A glutamine on a helix of the hydrogenase maturation factor HypA from Methanococcus maripaludis lay at the heart of the binding site, with four side chains of the starting nanobody gathered around it. The effects on binding described here are plausible, but they and the structures were computed, not measured.

Target: MHELSYATSVLNAILDAVKQQEELGRKVIKVNDINLEIGDLTLLSVDQLQFVFEVISEDTVCKGAELKAEIVKPKIFCMDCEFEGNLDTKDELEVACPKCESRNVKLKGGKEFNIVNATIEFDDEE

Starting binder: EVQLVESGGGLVQAGGSLRLFCAASGFTVSDAGMAWLRQAPGKRREWVAMIFTTGLTLYADSVKDRFTISRDNAKNTVSLQMNSLKPEDTAIYFCAALLRVGPGSDEYTTHWGQGTQVTVSS

Predicted starting complex, target first:
């Protein structure tokens, strides 16, 4: 249940944020959008993540919220020819420089999972 | 004792920038929800921005894309970078901290700073 663990983490973080907003006197009607940053190397299916989130959020203010994901590709840096560029996640078994085919490469990023912000509808005065 | 001290306010021309700081003591800022609120003369205090322990940030629509909340765990501070300032941003800006009353509790105590004045001239 790869997507379930991530979806549960998102729901818990948003509900905790809602409680804190309510402590500051803001009444939450619903959460409309949740913006995520998802690394390509997490291998998460955004469609599966949305489906699972819909199920677990049904009885909460997050019911019907859309997960809007920005996919972050890892960067590859070739130590031999100094190429820099994005890595295609379909080539996960054999990472080599796309310019010179050197395997002397370094990989950065692509495993992100961040809750960036959310769109929340409020009913009361602040 | 929990204390919050704001600084960095002042007078700035419209279109300018300011950076506010909130120095916290008696708790670690990464363990709390940290918020900025503001109050203009004759108006209710309004929420501006918040950063949560998870790193999630939320902004009021009126300041979205112009203001950035961040925290510096090494200095135990939270800051508000304010760009493209408008006369309607003129207010006293307050830092607030929401602390759980205990581990796992869904109850919070709210702590306030004294405020710092921001004045944006036309």
């Amino acid at each position: 249940m790869h997507e379930l663990s991530y979806a549960t983490s998102v729901l818990n973080a948003i509900l905790d944020a809602v409680k804190q907003q309510e402590e500051l006197g803001r009444k939450v009607i619903k959460v409309n959008d949740i913006n995520l940053e998802i690394g390509d190397l997490t291998l998460l299916s955004v469609d599966q993540l949305q489906f699972v989130f819909e199920v677990i959020s049904e009885d909460t203010v997050c019911k019907g919220a859309e997960l809007k994901a920005e996919i972050v590709k890892p960067k590859i840096f070739c130590m031999d020819c100094e190429f820099e560029g994005n890595l295609d996640t379909k080539d996960e078994l054999e990472v080599a420089c796309p310019k010179c085919e050197s395997r002397n490469v370094k990989l950065k990023g692509g495993k992100e999972f961040n809750i960036v912000n959310a769109t929340i509808e409020f009913d009361d005065e602040e | 004792e929990v204390q919050l001290v704001e600084s960095g306010g002042g007078l700035v021309q419209a279109g300018g920038s300011l950076r506010l700081f909130c120095a916290a003591s008696g708790f670690t800022v990464s363990d709390a929800g940290m918020a900025w609120l503001r109050q203009a003369p004759g108006k209710r205090r309004e929420w501006v921005a918040m950063i949560f322990t998870t790193g999630l940030t939320l902004y009021a629509d009126s300041v979205k894309d112009r203001f950035t909340i961040s925290r510096d765990n090494a200095k135990n501070t939270v800051s508000l970078q304010m760009n493209s300032l408008k006369p309607e941003d003129t207010a006293i800006y307050f830092c607030a901290a929401l602390l759980r009353v205990g581990p796992g509790s869904d109850e919070y105590t709210t702590h306030w700073g004294q405020g710092t004045q921001v004045t944006v001239s036309s």

Numbering is sequential along each chain and follows no antibody scheme. The glutamine, target Gln20, shared its helix with Ala17, Lys19, Glu23 and Leu24, while the binder's CDR2 also reached a target strand at Val116. Each design introduced two changes into the best binder so far, called the working design.

## Design 1

Y108T/T110R replaced two CDR3 residues: Tyr108, which lay against target Lys19 and Gln20, and Thr110, which grazed target Glu23 and Leu24. The pair was predicted to destabilize the complex greatly and was dropped. No reliable binding arrangement emerged, perhaps because threonine cannot cover the helix as an aromatic ring does.

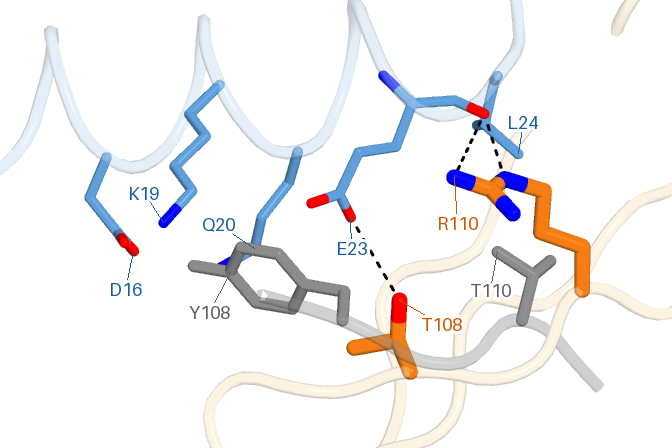
Y108T/T110R near target Lys19, Gln20, Glu23 and Leu24, with old side chains gray, new ones orange and target residues blue. In every panel, a dashed line is a polar contact in that particular model; only those that persist from model to model count as bonds in the text.

## Design 2

F52T/T110P altered Thr110 again, along with CDR2 Phe52, which covered target Ala17 and Gln20. By the model, this binder was far less likely to bind, and it was discarded. Its placement was uncertain; either the lost ring or proline's backbone constraint could have been responsible.

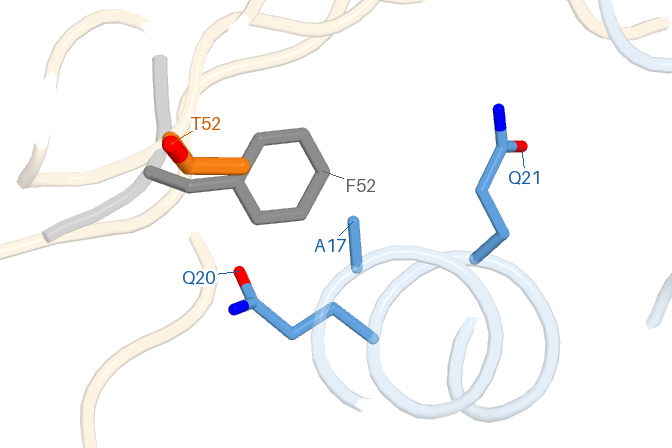
F52T beside target Ala17, Gln20 and Gln21.

## Design 3

In A35W/T57K, the original CDR1 Ala35 had brushed target Leu24, and CDR2 Thr57 had shared a backbone hydrogen bond with target Val116. Severe predicted destabilization ruled the pair out. The binder found no dependable position, possibly because tryptophan was too large for the space around alanine.

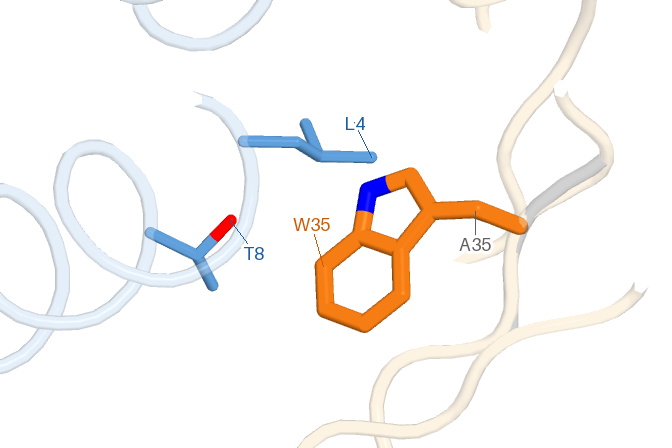
A35W near target Leu4 and Thr8, with the old binder overlaid on the new pose.

## Design 4

T57L/L99E changed Thr57, the partner of target Val116, and CDR3 Leu99, which had no lasting target contact. Predicted stability was about the same, so the working design stood. Leu57 kept the backbone bond, which needs no particular side chain, and Glu99 remained unengaged. Salt bridges from binder Arg44 to target Glu125 and binder Asp106 to target Lys19 disappeared, suggesting that neither was essential.

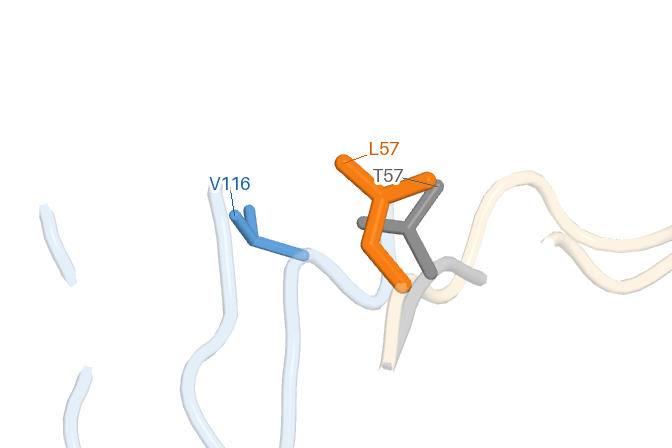
T57L beside target Val116.

## Design 5

R100P/T109R replaced CDR3 Arg100, which formed a salt bridge with target Asp16, and Thr109, which had no regular partner. The result was less likely to bind, by the model, and was not kept. Pro100 made no persistent contact, Arg109 only skimmed target Glu23, and several contacts shifted elsewhere. Losing the charge pair or stiffening the loop may have contributed.

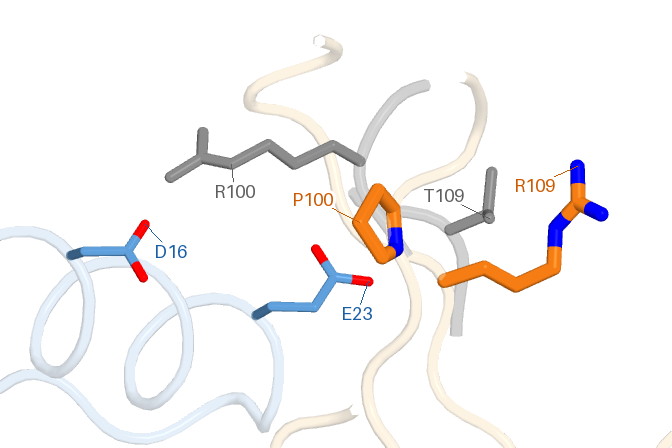
R100P/T109R with target Asp16 and Glu23.

## Design 6

G33Q/Y108K enlarged CDR1 Gly33, just within reach of target Gln20, and removed the ring resting on target Lys19 and Gln20. Modelled binding became far less likely, and both changes were abandoned. No trustworthy interface formed; flexible, charged lysine may have been a poor substitute for tyrosine's flat surface.

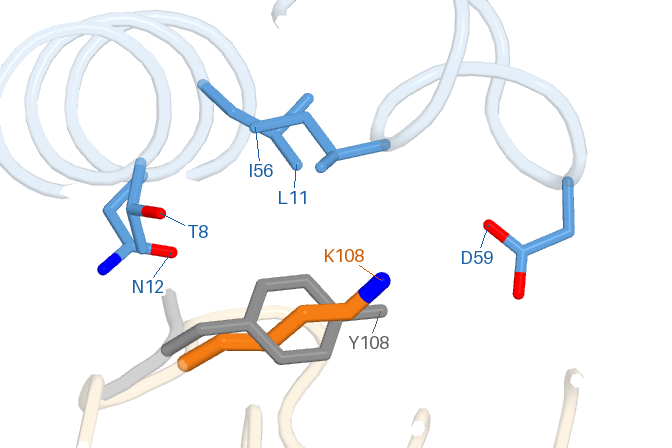
Y108K near target Thr8, Leu11, Asn12, Ile56 and Asp59, with the old binder overlaid on the new pose.

## Design 7

G33L/M50H changed Gly33 together with CDR2 Met50, which touched target Gln20 and Leu24. This combination was rejected as strongly destabilizing in the prediction, and its geometry was unresolved. Rigid, polar histidine may have fitted poorly where methionine could bend, or leucine may have crowded target Gln20.

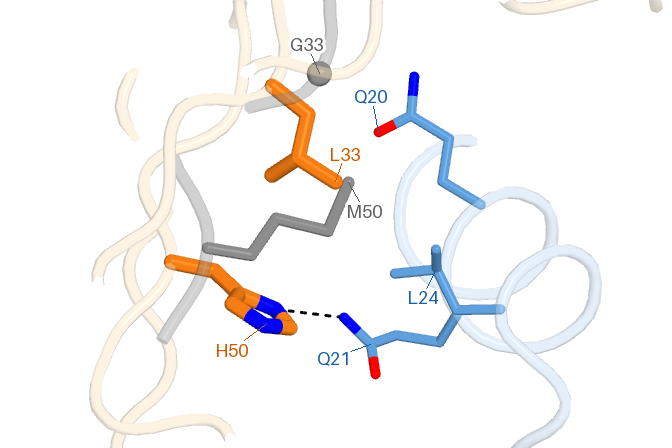
G33L/M50H around target Gln20, Gln21 and Leu24.

## Design 8

F52T/D106W removed the ring over target Ala17 and Gln20 and the CDR3 aspartate paired with target Lys19. The model made binding far less likely, leaving the working design in place. With no credible complex to inspect, lost packing could not be separated from tryptophan's added bulk.

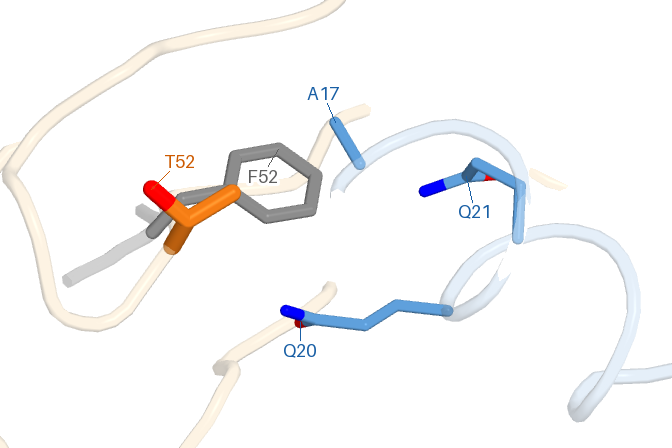
F52T with target Ala17, Gln20 and Gln21.

## Design 9

L56Y/L98Y replaced CDR2 Leu56, against target Asn117, and CDR3 Leu98, among target Gln20, Glu23 and Leu24. The tyrosines were predicted to destabilize the complex sharply and were set aside. The binder could not be placed reliably, perhaps because one or both rings overfilled spaces suited to leucine.

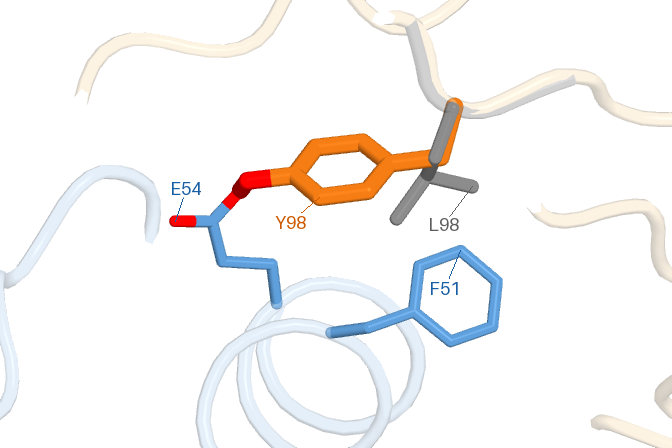
L98Y near target Phe51 and Glu54, with the old binder overlaid on the new pose.

## Design 10

F52T/T110K exchanged the phenylalanine on target Ala17 and Gln20 and the threonine at the edge of target Glu23 and Leu24. The pair was predicted to stabilize the complex slightly, and this became the working design.

Thr52 retained only the contact with target Ala17. Lys110 lay along target Glu23 and Leu24, forming a salt bridge with the glutamate and a hydrogen bond to its backbone. Binder Trp47 gained target Ile120 and Phe122, although some packing was lost elsewhere. Since F52T had fared badly with other partners, lysine's reach and positive charge probably compensated for the missing ring.

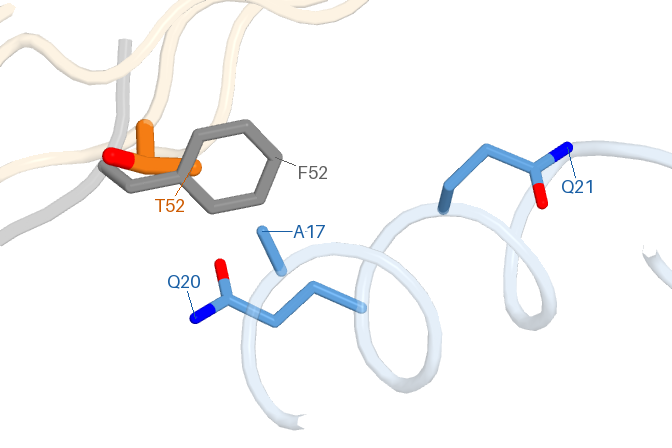
F52T next to target Ala17, Gln20 and Gln21.

## Design 11

A96L/Y108R altered CDR3 Ala96, which sat against target Leu24, and Tyr108, now against target Gln20 and Glu23. Binding was far less likely by the model, and neither change was retained. The arrangement was indeterminate, plausibly reflecting crowding at position 96 or another loss of the tyrosine.

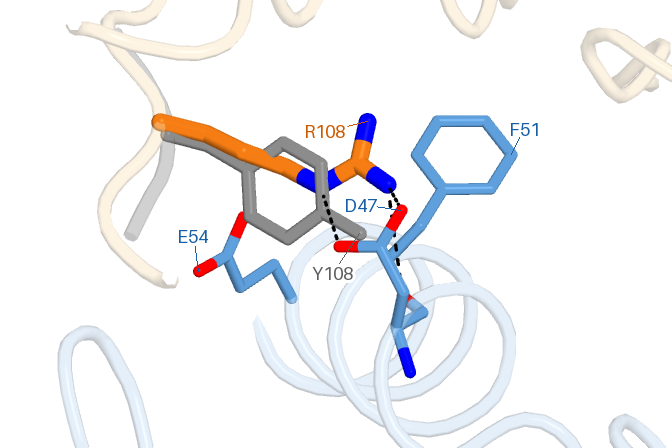
Y108R near target Asp47, Phe51 and Glu54, with the old binder overlaid on the new pose.

## Design 12

T52S/K110V trimmed the threonine touching target Ala17 and removed the lysine paired with target Glu23. A large destabilization was predicted, so the working design stayed. No convincing interface remained, perhaps because two holds on the helix were weakened at once.

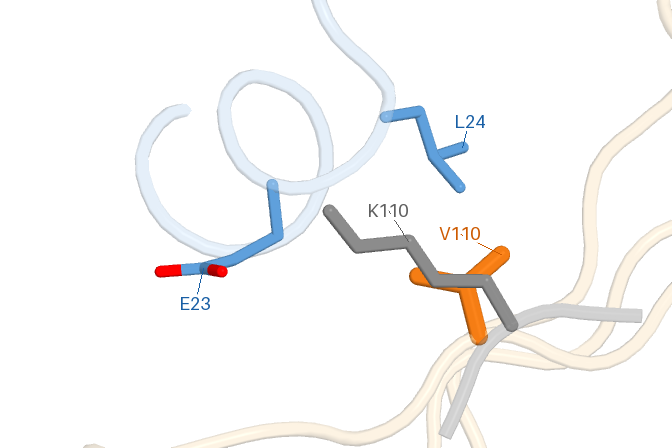
K110V beside target Glu23 and Leu24.

## Design 13

T52F/K110V removed the same lysine while returning phenylalanine to the position facing target Ala17. This binder was about as likely to bind, by the model, and was not adopted. Val110 scarcely reached target Glu23 and Leu24, but Phe52 regained target Gln20. Only position 52 differed from design 12, so the ring apparently supplied packing that serine could not.

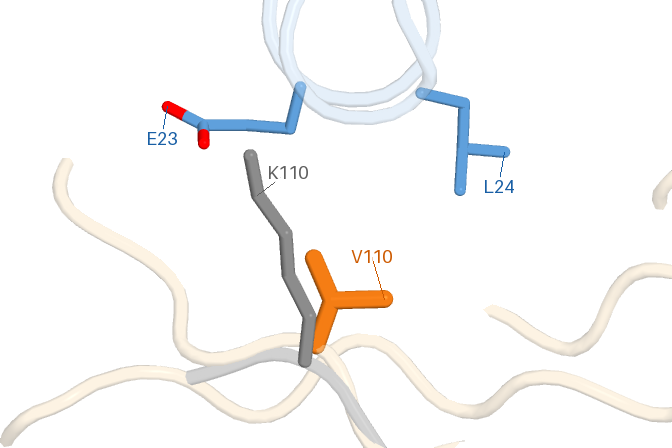
K110V near target Glu23 and Leu24, with the old binder overlaid on the new pose.

## Design 14

G55V/Y108L replaced CDR2 Gly55, lightly touching target Val116, and the tyrosine over target Gln20 and Glu23. The changes were predicted to be highly destabilizing and were dropped. The binding mode was unclear. Hydrophobicity alone may not suffice at position 108, though valine could also have strained the CDR2 loop.

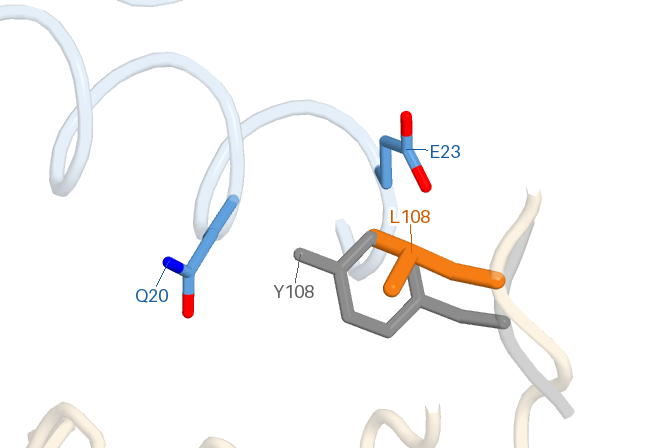
Y108L beside target Gln20 and Glu23.

## Design 15

G33T/T57E changed Gly33, by now without a steady partner, and Thr57, hydrogen-bonded to the backbone of target Val116 and Ala118. Together they were predicted to stabilize the complex, and both were carried forward.

Thr33 formed a hydrogen bond with target Gln20. Glu57 kept both backbone-to-backbone bonds and leaned on target Asn117, although threonine's additional bond to target Val116 was lost, as was one from binder Asp61 to target Asn32. A short hydroxyl side chain may suit the glutamine's amide better than the larger residues tried at position 33, but neither change was tested alone.

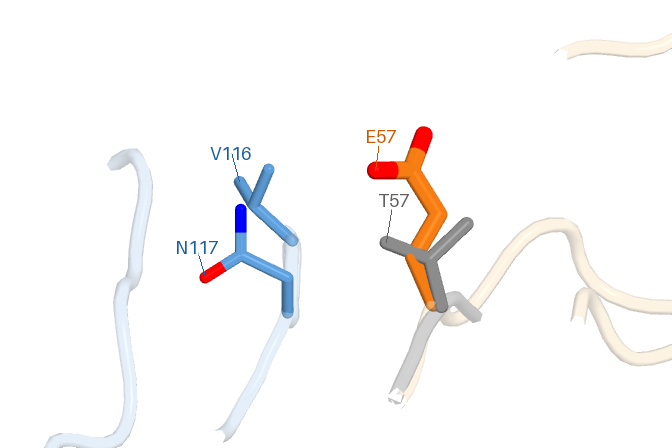
T57E with target Val116 and Asn117.

## Design 16

T52V/T54S altered two CDR2 threonines: Thr52, now only grazing target Ala17 and Gln20, and Thr54, which had no consistent contact. The model rated binding slightly more likely, making this the working design. Val52 settled against target Ala17, while Ser54 stayed unengaged. Exchanging a hydroxyl for a methyl at position 52 plausibly gave the nonpolar alanine a better neighbor.

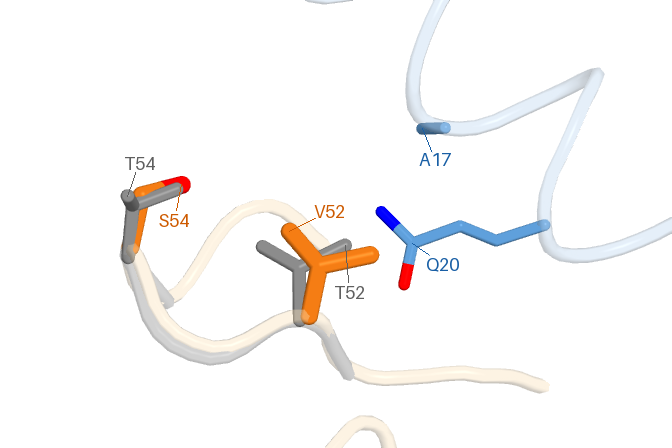
T52V/T54S near target Ala17 and Gln20.

## Design 17

R100P/D106P replaced Arg100, now only brushing target Asp16 and Gln20, and Asp106, salt-bridged to target Lys19. Predicted stability hardly moved, and the pair was not kept. Neither proline engaged the target, while binder Arg44 gained a salt bridge with target Glu125 but approached the like-charged target Arg26. Arg100 may have been easier to spare than in design 5 because its salt bridge was already gone.

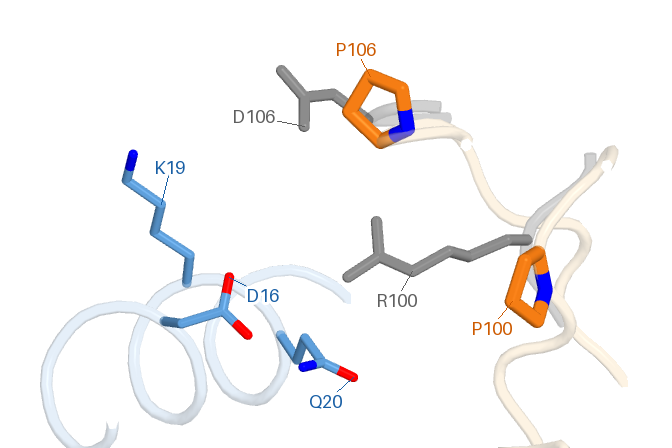
R100P/D106P with target Asp16, Lys19 and Gln20.

## Design 18

L56N/E57S changed Leu56, now nestled among target Ala13, Ile14, Ile115 and Asn117, and Glu57, backbone-paired with target Val116 and Ala118. This binder was far less likely to bind, by the model, and was discarded. It had no well-defined position. Since position 57 had accepted varied side chains, polar asparagine in a largely hydrophobic patch was the likelier cause.

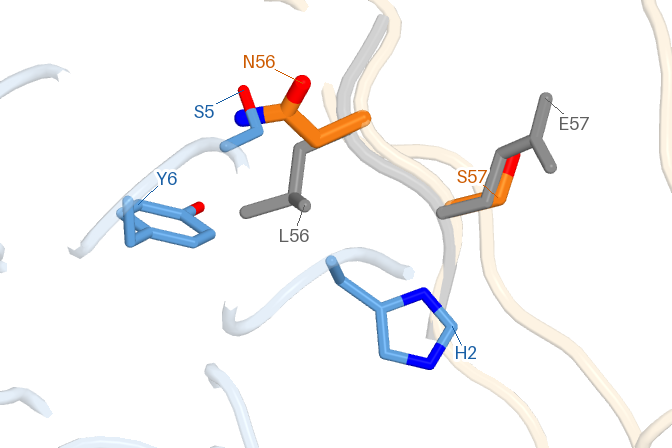
L56N/E57S near target His2, Ser5 and Tyr6, with the old binder overlaid on the new pose.

## Design 19

E57T/R100P reverted the glutamate paired with the target strand and removed the arginine skimming target Asp16 and Gln20. The complex was predicted to be about equally stable, so the working design remained. Thr57 preserved the pairing and regained its extra bond to target Val116, while Pro100 had no steady partner. This hinted that design 15 owed more to Thr33 than to Glu57.

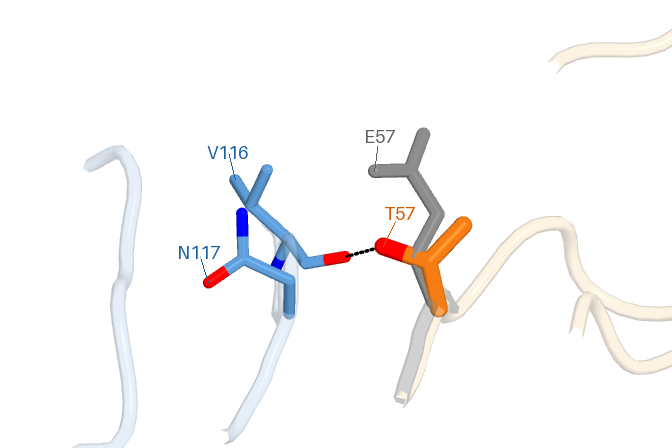
E57T beside target Val116 and Asn117.

## The final design and what the predictions favored

Design 16 was the best overall. It carried G33T/F52V/T54S/T57E/T110K and was far more likely to bind than the starting nanobody, by the model.

Final binder: EVQLVESGGGLVQAGGSLRLFCAASGFTVSDATMAWLRQAPGKRREWVAMIVTSGLELYADSVKDRFTISRDNAKNTVSLQMNSLKPEDTAIYFCAALLRVGPGSDEYTKHWGQGTQVTVSS

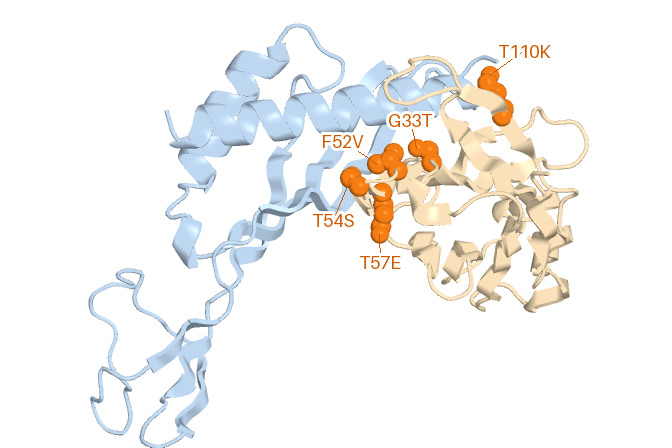
The final complex, with the target pale blue, the binder pale orange and side chains differing from the start as orange spheres.

On the target helix, the predictions favored a small hydrogen-bonding residue at binder position 33 for Gln20, a nonpolar one at 52 for Ala17, and lysine at 110 for Glu23. Binder Met50, Leu98 and Tyr108 surrounded target Gln20, while binder Leu37, Ala96, Leu98 and Trp112 enclosed target Leu24.

Along the strand, they favored backbone pairing of binder positions 57, 59 and 61 with target Val116, Ala118 and Ile120, flanked by hydrophobic packing from binder Leu56 and Trp47. The side chain at 57 and the salt bridge from 106 appeared to matter less.

The predictions disfavored every design that replaced binder Tyr108, Leu56 or Met50, or added bulk at 35, 55, 96 or 98, as well as those with a small polar residue at 52 but no Lys110. Because changes came in pairs, these cautions are inferences, best supported for Tyr108, where four different replacements each accompanied a large predicted loss.